Scientist: The target is a metalloproteinase domain-containing protein from Bdellovibrio. The site is mostly helical, with exposed leucines alongside polar residues, glutamates and neighbouring loops.

The target sequence is: MLMSFVFSTQAFASAFDSLNDQKLQEQALTLLEQNAASMRLTGDVRAEEKLTEILAKVQAYNDEILTRLSEGQDLENMTSAVSHTDTKCSIDQGGKSAVCNLLISYRPLGETNVRFHVDLDDAGNAVGISNTADITRGD

The starting 75-residue minibinder is: MTPKEAIKKIRPYFDEYKKLSEEKSKKAKEKAEKTLIKIIIIAEEALKKGGEEKDMEKLFFMANLAMRRYWRLIR

Backbone model:
């Protein structure tokens, strides 16, 4: 152990605590993306709306961010239709499943929430996803 | 290190990550993982020191982006 243990360990532990808080959310999003074409939509579903098209807009938003950051550009005046995303998962009683919500905000206004369920393994990893997603919309 | 200095230091690591993410090799994936962790550590240490609000907000956003990309990469 050649590092300054106390300072480096606390900073690293804090980074890993923040990282672990996002672990389930990103695992769940990966499952959602992988299964989007086969999932059934319920709720406030518009005619001809597909989950894959909703998620493609999220992917375009994330790709634009990475490109701008890698090129040293600011994030003002982004062109993507999506202005913000937020994903939150709540672990159900028993620890075997979680309810996840992907909130998508659009430019200049409007929101879509995608609610879906994932199955958890004993370590709390998302390893399965239900075959339905519920759509709600905000003003 | 200040948040402004950290933003400047992190940019080439984001560029490196982007190039590595376009490769399909296991070696590139391992390097990308290490690059993302480096971004996160630099960002969090600078955030603890504090600075101007605009720099703090940008650095916090960059750290969160790196964290999200890390979990997508190893999963």
């Amino acid at each position: 152990m050649l590092m300054s243990f106390v300072f480096s360990t606390q900073a690293f532990a804090s980074a890993f605590d923040s990282l672990n808080d996002q672990k389930l959310q990103e695992q769940a999003l990966t499952l959602l993306e992988q299964n989007a074409a086969s999932m059934r939509l319920t709720g406030d579903v518009r005619a001809e709306e597909k989950l894959t098209e909703i998620l493609a807009k999220v992917q375009a938003y994330n790709d634009e961010i990475l490109t701008r950051l890698s090129e040293g550009q600011d994030l003002e005046n982004m062109t993507s239709a999506v202005s913000h995303t937020d994903t939150k998962c709540s672990i159900d009683q028993g620890g075997k499943s979680a309810v996840c919500n992907l909130l998508i905000s659009y430019r200049p206004l409007g929101e879509t929430n995608v609610r879906f369920h994932v199955d958890l393994d004993d370590a709390g990893n998302a390893v399965g996803i239900s075959n339905t997603a519920d759509i709600t919309r905000g003003d | 290190m200040t948040p402004k200095e950290a933003i400047k230091k992190i940019r080439p690591y984001f560029d490196e990550y982007k190039k590595l993410s376009e490769e399909k090799s296991k070696k590139a994936k391992e390097k990308a993982e290490k690059t993302l962790i480096k971004i996160i550590i630099i960002a969090e240490e600078a955030l603890k020191k504090g600075g101007e609000e605009k720099d703090m907000e940008k650095l916090f956003f960059m750290a969160n982006l790196a964290m999200r990309r890390y979990w997508r990469l190893i999963r």

Colleague: Every structure and binding effect here is computed, not measured in an experiment.

Scientist: What happens with M67->K and W71->L together, in the binder's third helix?

Colleague: M67 lies against target S18, L19 and Q22. W71 covers target L19, Q22, K23 and E26 and hydrogen-bonds to the L19 backbone. The candidate scores level with the start, which remains our template, the design that swaps are made on. K67 adds hydrogen bonds to target S18 and Q22, while L71 gives up the backbone bond and the K23 contact. Gains and losses may cancel, but the pair cannot show what either swap does alone.

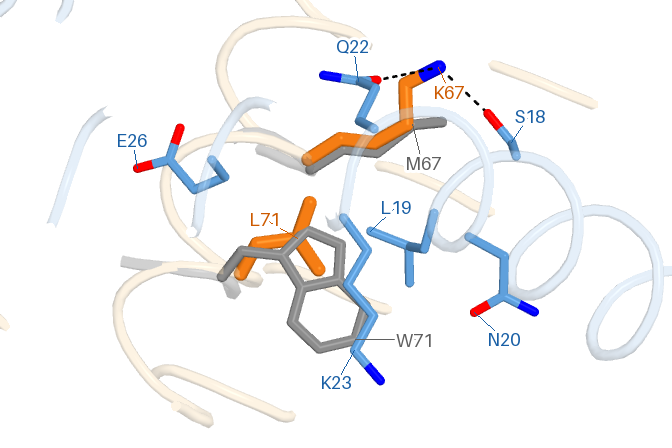
M67->K and W71->L near target S18, L19, Q22, K23 and E26, with old side chains gray, new ones orange and target residues blue. Each close-up shows one of several predicted models, with close polar atoms joined by dashes; the text goes by what most predictions agree on, which may be fewer bonds.

Scientist: And W71->Y, keeping an aromatic ring against that same patch?

Colleague: That is predicted to impair binding, so tryptophan stays. The tyrosine cannot be placed reliably, which leaves no contacts to explain the loss.

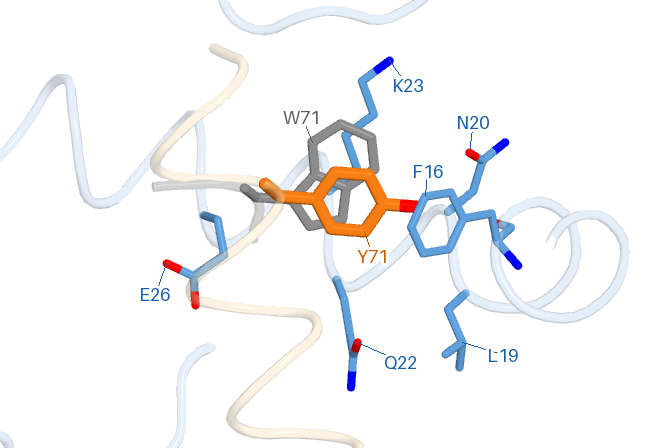
W71->Y beside target L19, Q22, K23 and E26.

Scientist: What about R11->Y, in the first helix?

Colleague: R11 rests against G72 in a target loop. This candidate scores far above the template and replaces it. Y11 keeps that contact and also reaches target L69, while binder R72 gains a salt bridge to target E26. The ring probably covers the exposed leucine and the glycine backbone better than a flexible, charged arginine does.

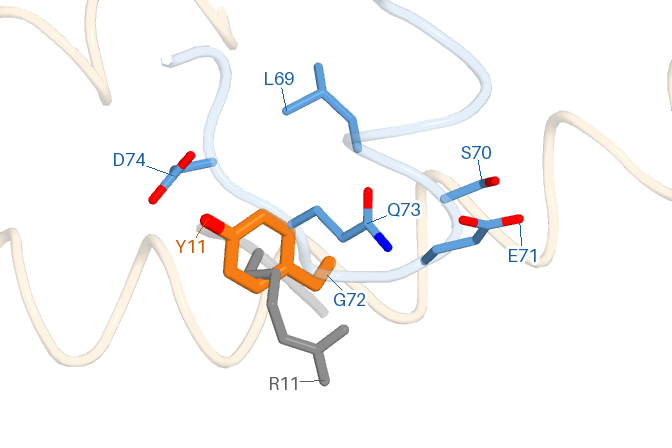
R11->Y with target L69, G72 and their neighbours.

Scientist: Then Y11->F, which removes only the hydroxyl?

Colleague: Y11 touches target L69 and G72, and the swap is predicted to impair binding, so we keep tyrosine. F11 touches the same two residues, though elsewhere binder L47 loses target F12. The local contacts don't explain the difference. Perhaps a polar tip suits the partly exposed edge of the loop.

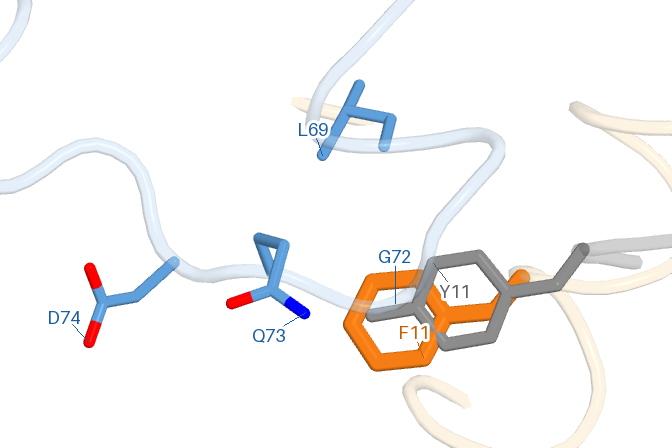
Y11->F next to target L69, G72, Q73 and D74.

Scientist: How does W71->E fare?

Colleague: W71 still spans target L19, Q22, K23 and E26. With glutamate there, the candidate scores far below the template and is dropped. Its placement is uncertain, but a likely cause is that it trades a broad nonpolar surface for a negative charge near target E26.

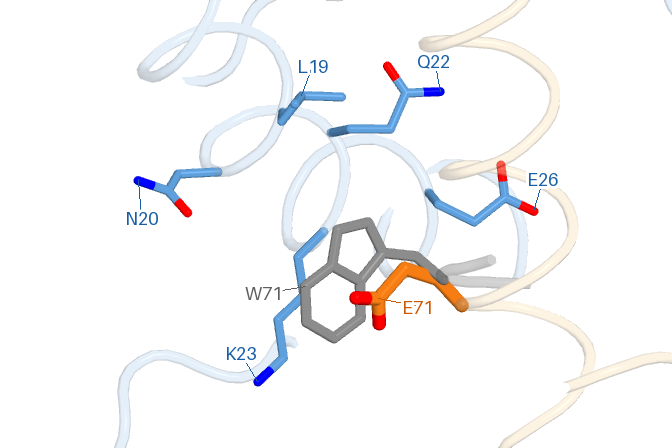
W71->E among target L19, Q22, K23 and E26.

Scientist: What does W71->Y do now that the template carries Y11?

Colleague: It removes the same tryptophan, with its bond to the target L19 backbone, and is again predicted to impair binding. The template stands. Here Y71 can be placed: it meets target Q22, K23 and E26 but loses L19 altogether, and binder M67 loses target Q22. An aromatic ring is apparently not enough, and tyrosine's shape or polar tip may fit poorly.

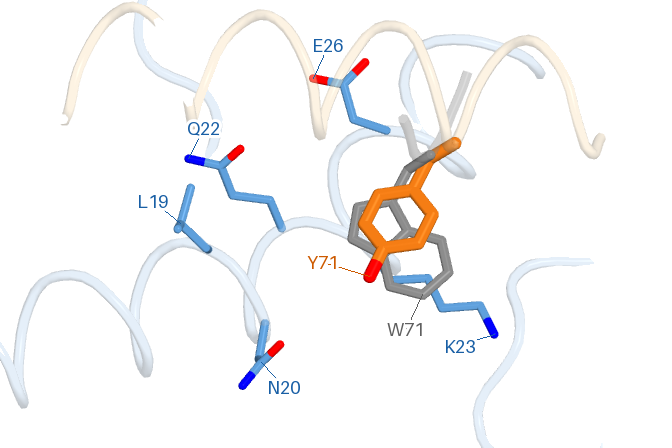
W71->Y with target L19, N20, Q22, K23 and E26.

Scientist: And A63->Q, also in the third helix?

Colleague: A63 has no lasting contact with the target. Predicted binding is about unchanged, so alanine stays. Q63 finds no stable partner either, which probably explains the tolerance. Elsewhere, binder I41 takes over from L47 against target F12, and binder E44 bonds to target S14, with no net benefit.

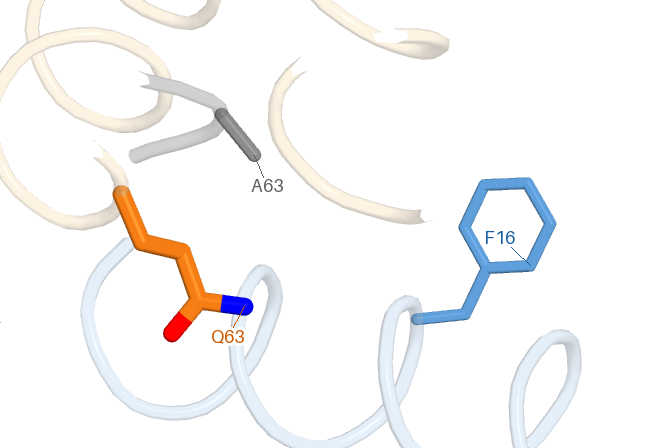
A63->Q shown with target F16.

Scientist: D15->K reverses a charge in the first helix. What follows?

Colleague: D15 sits against target S70. The candidate scores about the same as the template and is not carried forward. K15 touches the same serine, and that neutral partner seems to have little preference between the charges.

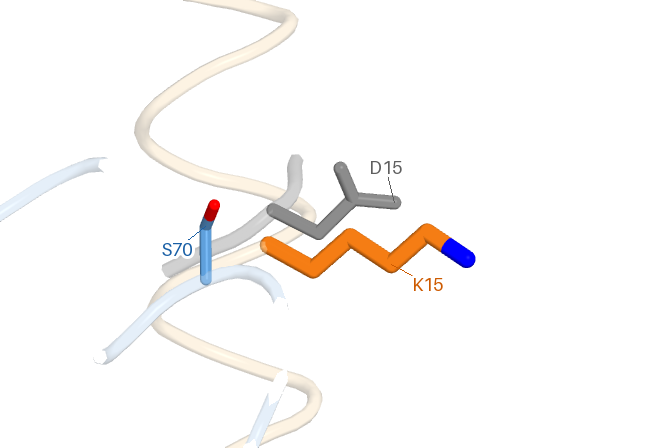
D15->K beside target S70.

Scientist: What about E44->Q, in the second helix?

Colleague: In this template, E44 leans on target F16. The swap is predicted to impair binding greatly, so glutamate is retained. Q44 hydrogen-bonds to target S18, and the binder shifts. Its R69 loses target L66, and its W71 loses target Q22. The two side chains are nearly the same size, so the charge or hydrogen-bonding pattern may help set how the binder sits.

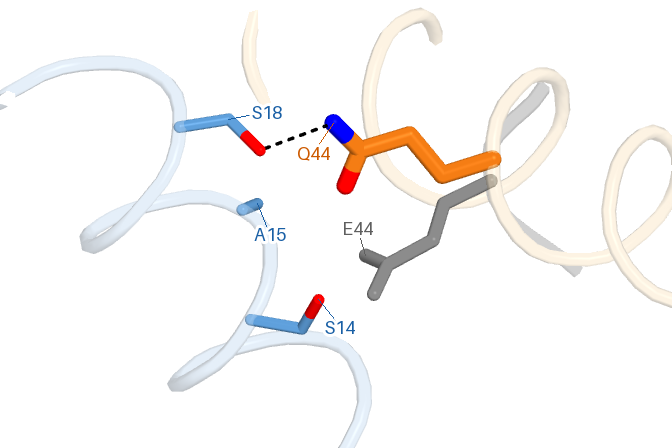
E44->Q near target S14, A15 and S18, with the old binder laid onto the new pose.

Scientist: And Y70->F, back in the third helix?

Colleague: Y70 contacts target L19. This candidate scores below the template, which keeps its tyrosine. F70 has no persistent target contact, although binder R75 picks up target T30. The hydroxyl may help hold the ring against the leucine, but no hydrogen bond to the target appears to account for that.

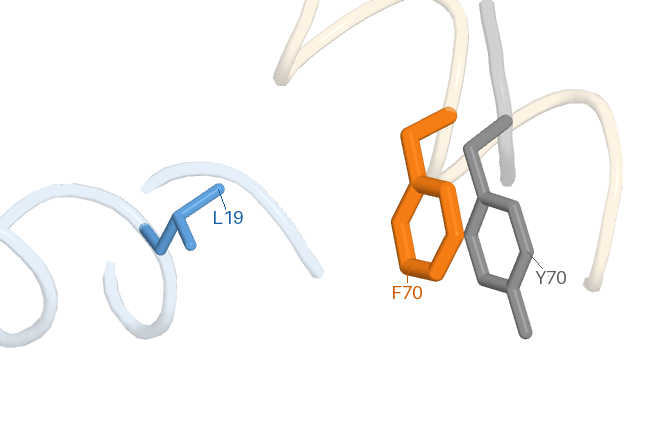
Y70->F next to target L19.

Scientist: How do M67->K and W71->L fare together on the Y11 template?

Colleague: Here M67 touches target L19 and Q22, and W71 covers its usual patch. The pair scores far below the template and is set aside. K67 bonds to target S18, and L71 meets target L19, Q22, K23 and E26. The binder shifts, losing hydrogen bonds from its N64 to target Q22 and from its R69 to the target N62 backbone. Swaps that are neutral on one template can evidently be costly on another.

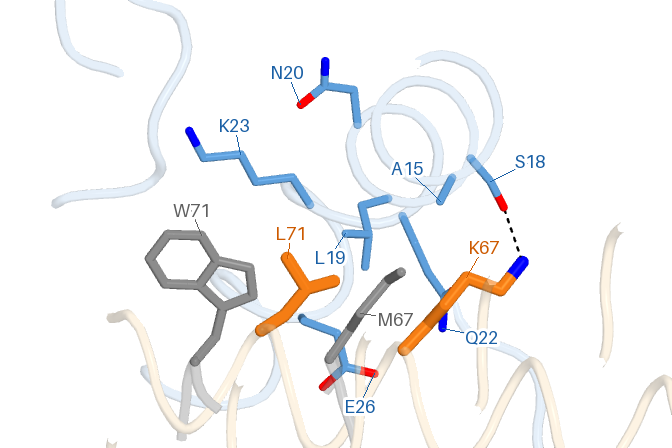
M67->K and W71->L with target S18, L19, Q22, K23 and E26.

Scientist: What about W71->L alone?

Colleague: It replaces the tryptophan over target L19, Q22, K23 and E26 while leaving binder M67 in place. This is predicted to improve binding, and the candidate becomes the template. L71 keeps the last three of those contacts but loses L19, including the backbone bond. The binder resettles, bringing its F60 and N64 against target F16. A compact, nonpolar leucine may let the helix seat better. The comparison also points to K67 as the liability in the preceding pair, possibly because it puts a charge beside target L19.

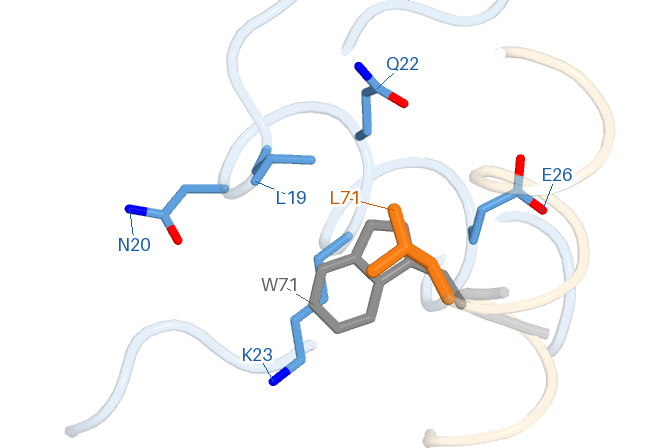
W71->L against target L19, Q22, K23 and E26.

Scientist: What does K58->R do, earlier in the third helix?

Colleague: K58 only grazes Q73 and D74 in the target loop. Arginine is predicted to impair binding sharply, so lysine stays. R58 bonds to the target Q73 backbone and lies against D74, and binder F60 gains target A11. These contacts don't explain the loss, and they show that an added hydrogen bond need not mean a better candidate.

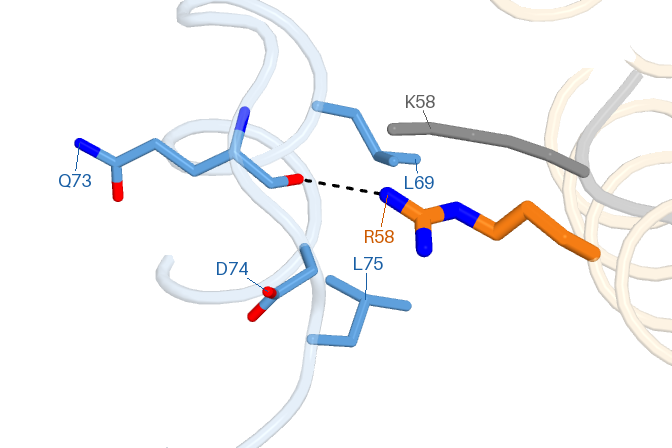
K58->R near target L69, Q73, D74 and L75.

Scientist: And M67->I, one nonpolar side chain for another?

Colleague: M67 now rests on target L19. The candidate scores far below the template and is discarded. No dependable placement emerges for I67, so any reason is tentative. Isoleucine branches close to the backbone, and lysine is flexible but charged. The position may need methionine's combination of flexibility and nonpolar character.

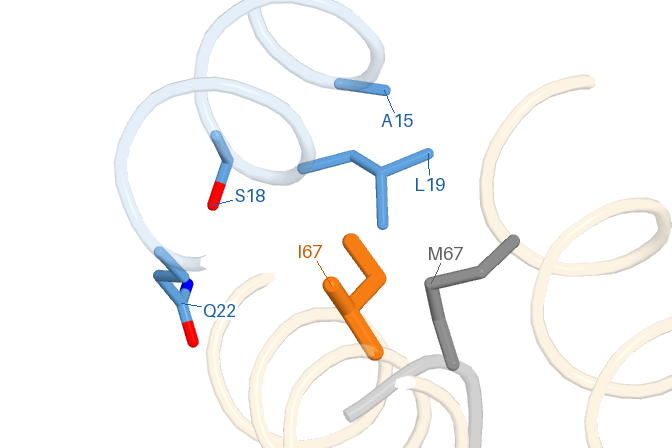
M67->I with target A15, S18, L19 and Q22.

Scientist: What happens with F60->E and R75->Q together?

Colleague: F60, in the third helix, touches target F12 and F16. R75, at the binder's tail, touches target Q27 and T30 and bonds to the backbone of target A126. The pair scores above the template, so both swaps are carried forward. E60 makes no consistent target contact. Q75 stays against Q27 and T30, with its hydrogen bond now going to T30. The binder shifts, and its R68 loses contacts, including a salt bridge to target E26. Glutamine may suit that polar surface, or removing the ring may permit a better seating, but neither swap can be credited alone.

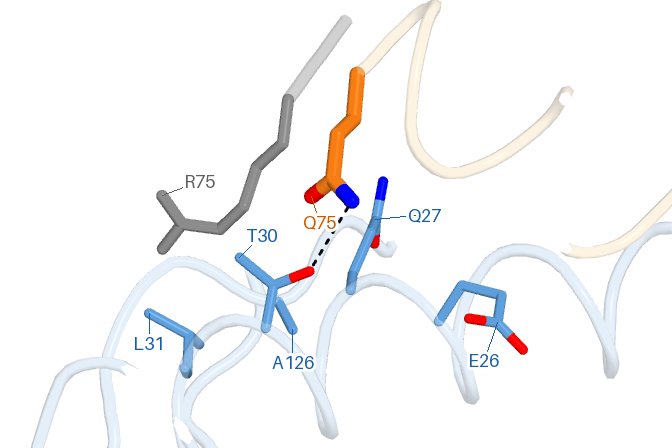
R75->Q beside target Q27, T30 and A126.

Scientist: How about F14->L, in the first helix?

Colleague: F14 presses against target L69. The swap is predicted to impair binding severely, and phenylalanine is kept. L14 touches target L69 and S70, and binder F61 gains L69, but binder Y11 loses it. The larger ring probably supports an arrangement in which F14 and Y11 cover that leucine together.

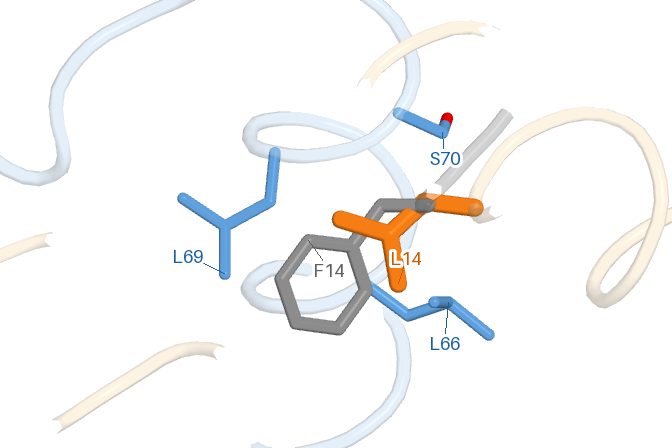
F14->L with target L66, L69 and S70.

Scientist: Which candidate is best overall?

Colleague: The one carrying R11->Y, W71->L, F60->E and R75->Q. It scores far above the start, and its interface is predicted with confidence.

Its sequence is: MTPKEAIKKIYPYFDEYKKLSEEKSKKAKEKAEKTLIKIIIIAEEALKKGGEEKDMEKLEFMANLAMRRYLRLIQ

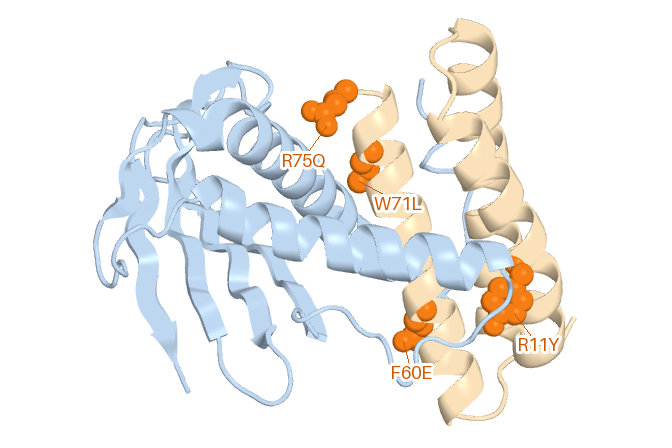
The whole final complex, with the target pale blue, the binder pale orange and side chains that differ from the start as orange spheres.

Scientist: So what does this target want from a binder?

Colleague: The predictions favor aromatic cover around target L69, with tyrosine at binder position 11 and phenylalanine at 14. Nearby, binder Y17 and K18 meet target L66, and binder F61 meets target I65 and L75, though no swap tests those positions.

Along the target helix from L19 to E26, they favor methionine at binder position 67 and leucine at 71, with tyrosine kept at 70. Binder R69 and R72, also untested, supply positive charge for target E26, and R72 reaches target E33 too. Glutamate is preferred to glutamine at binder position 44, where it bonds to target S8 in the final model. Binder E60 and Q75 are favored as a pair, while positions 15 and 63 tolerate the swaps tried.

On the binder, the predictions argue against glutamate or tyrosine at 71, lysine or isoleucine at 67, leucine at 14, arginine at 58, and removing the hydroxyl at 11 or 70. Several of those swaps look conservative or add a hydrogen bond, so each is best judged by how the whole binder sits on the target.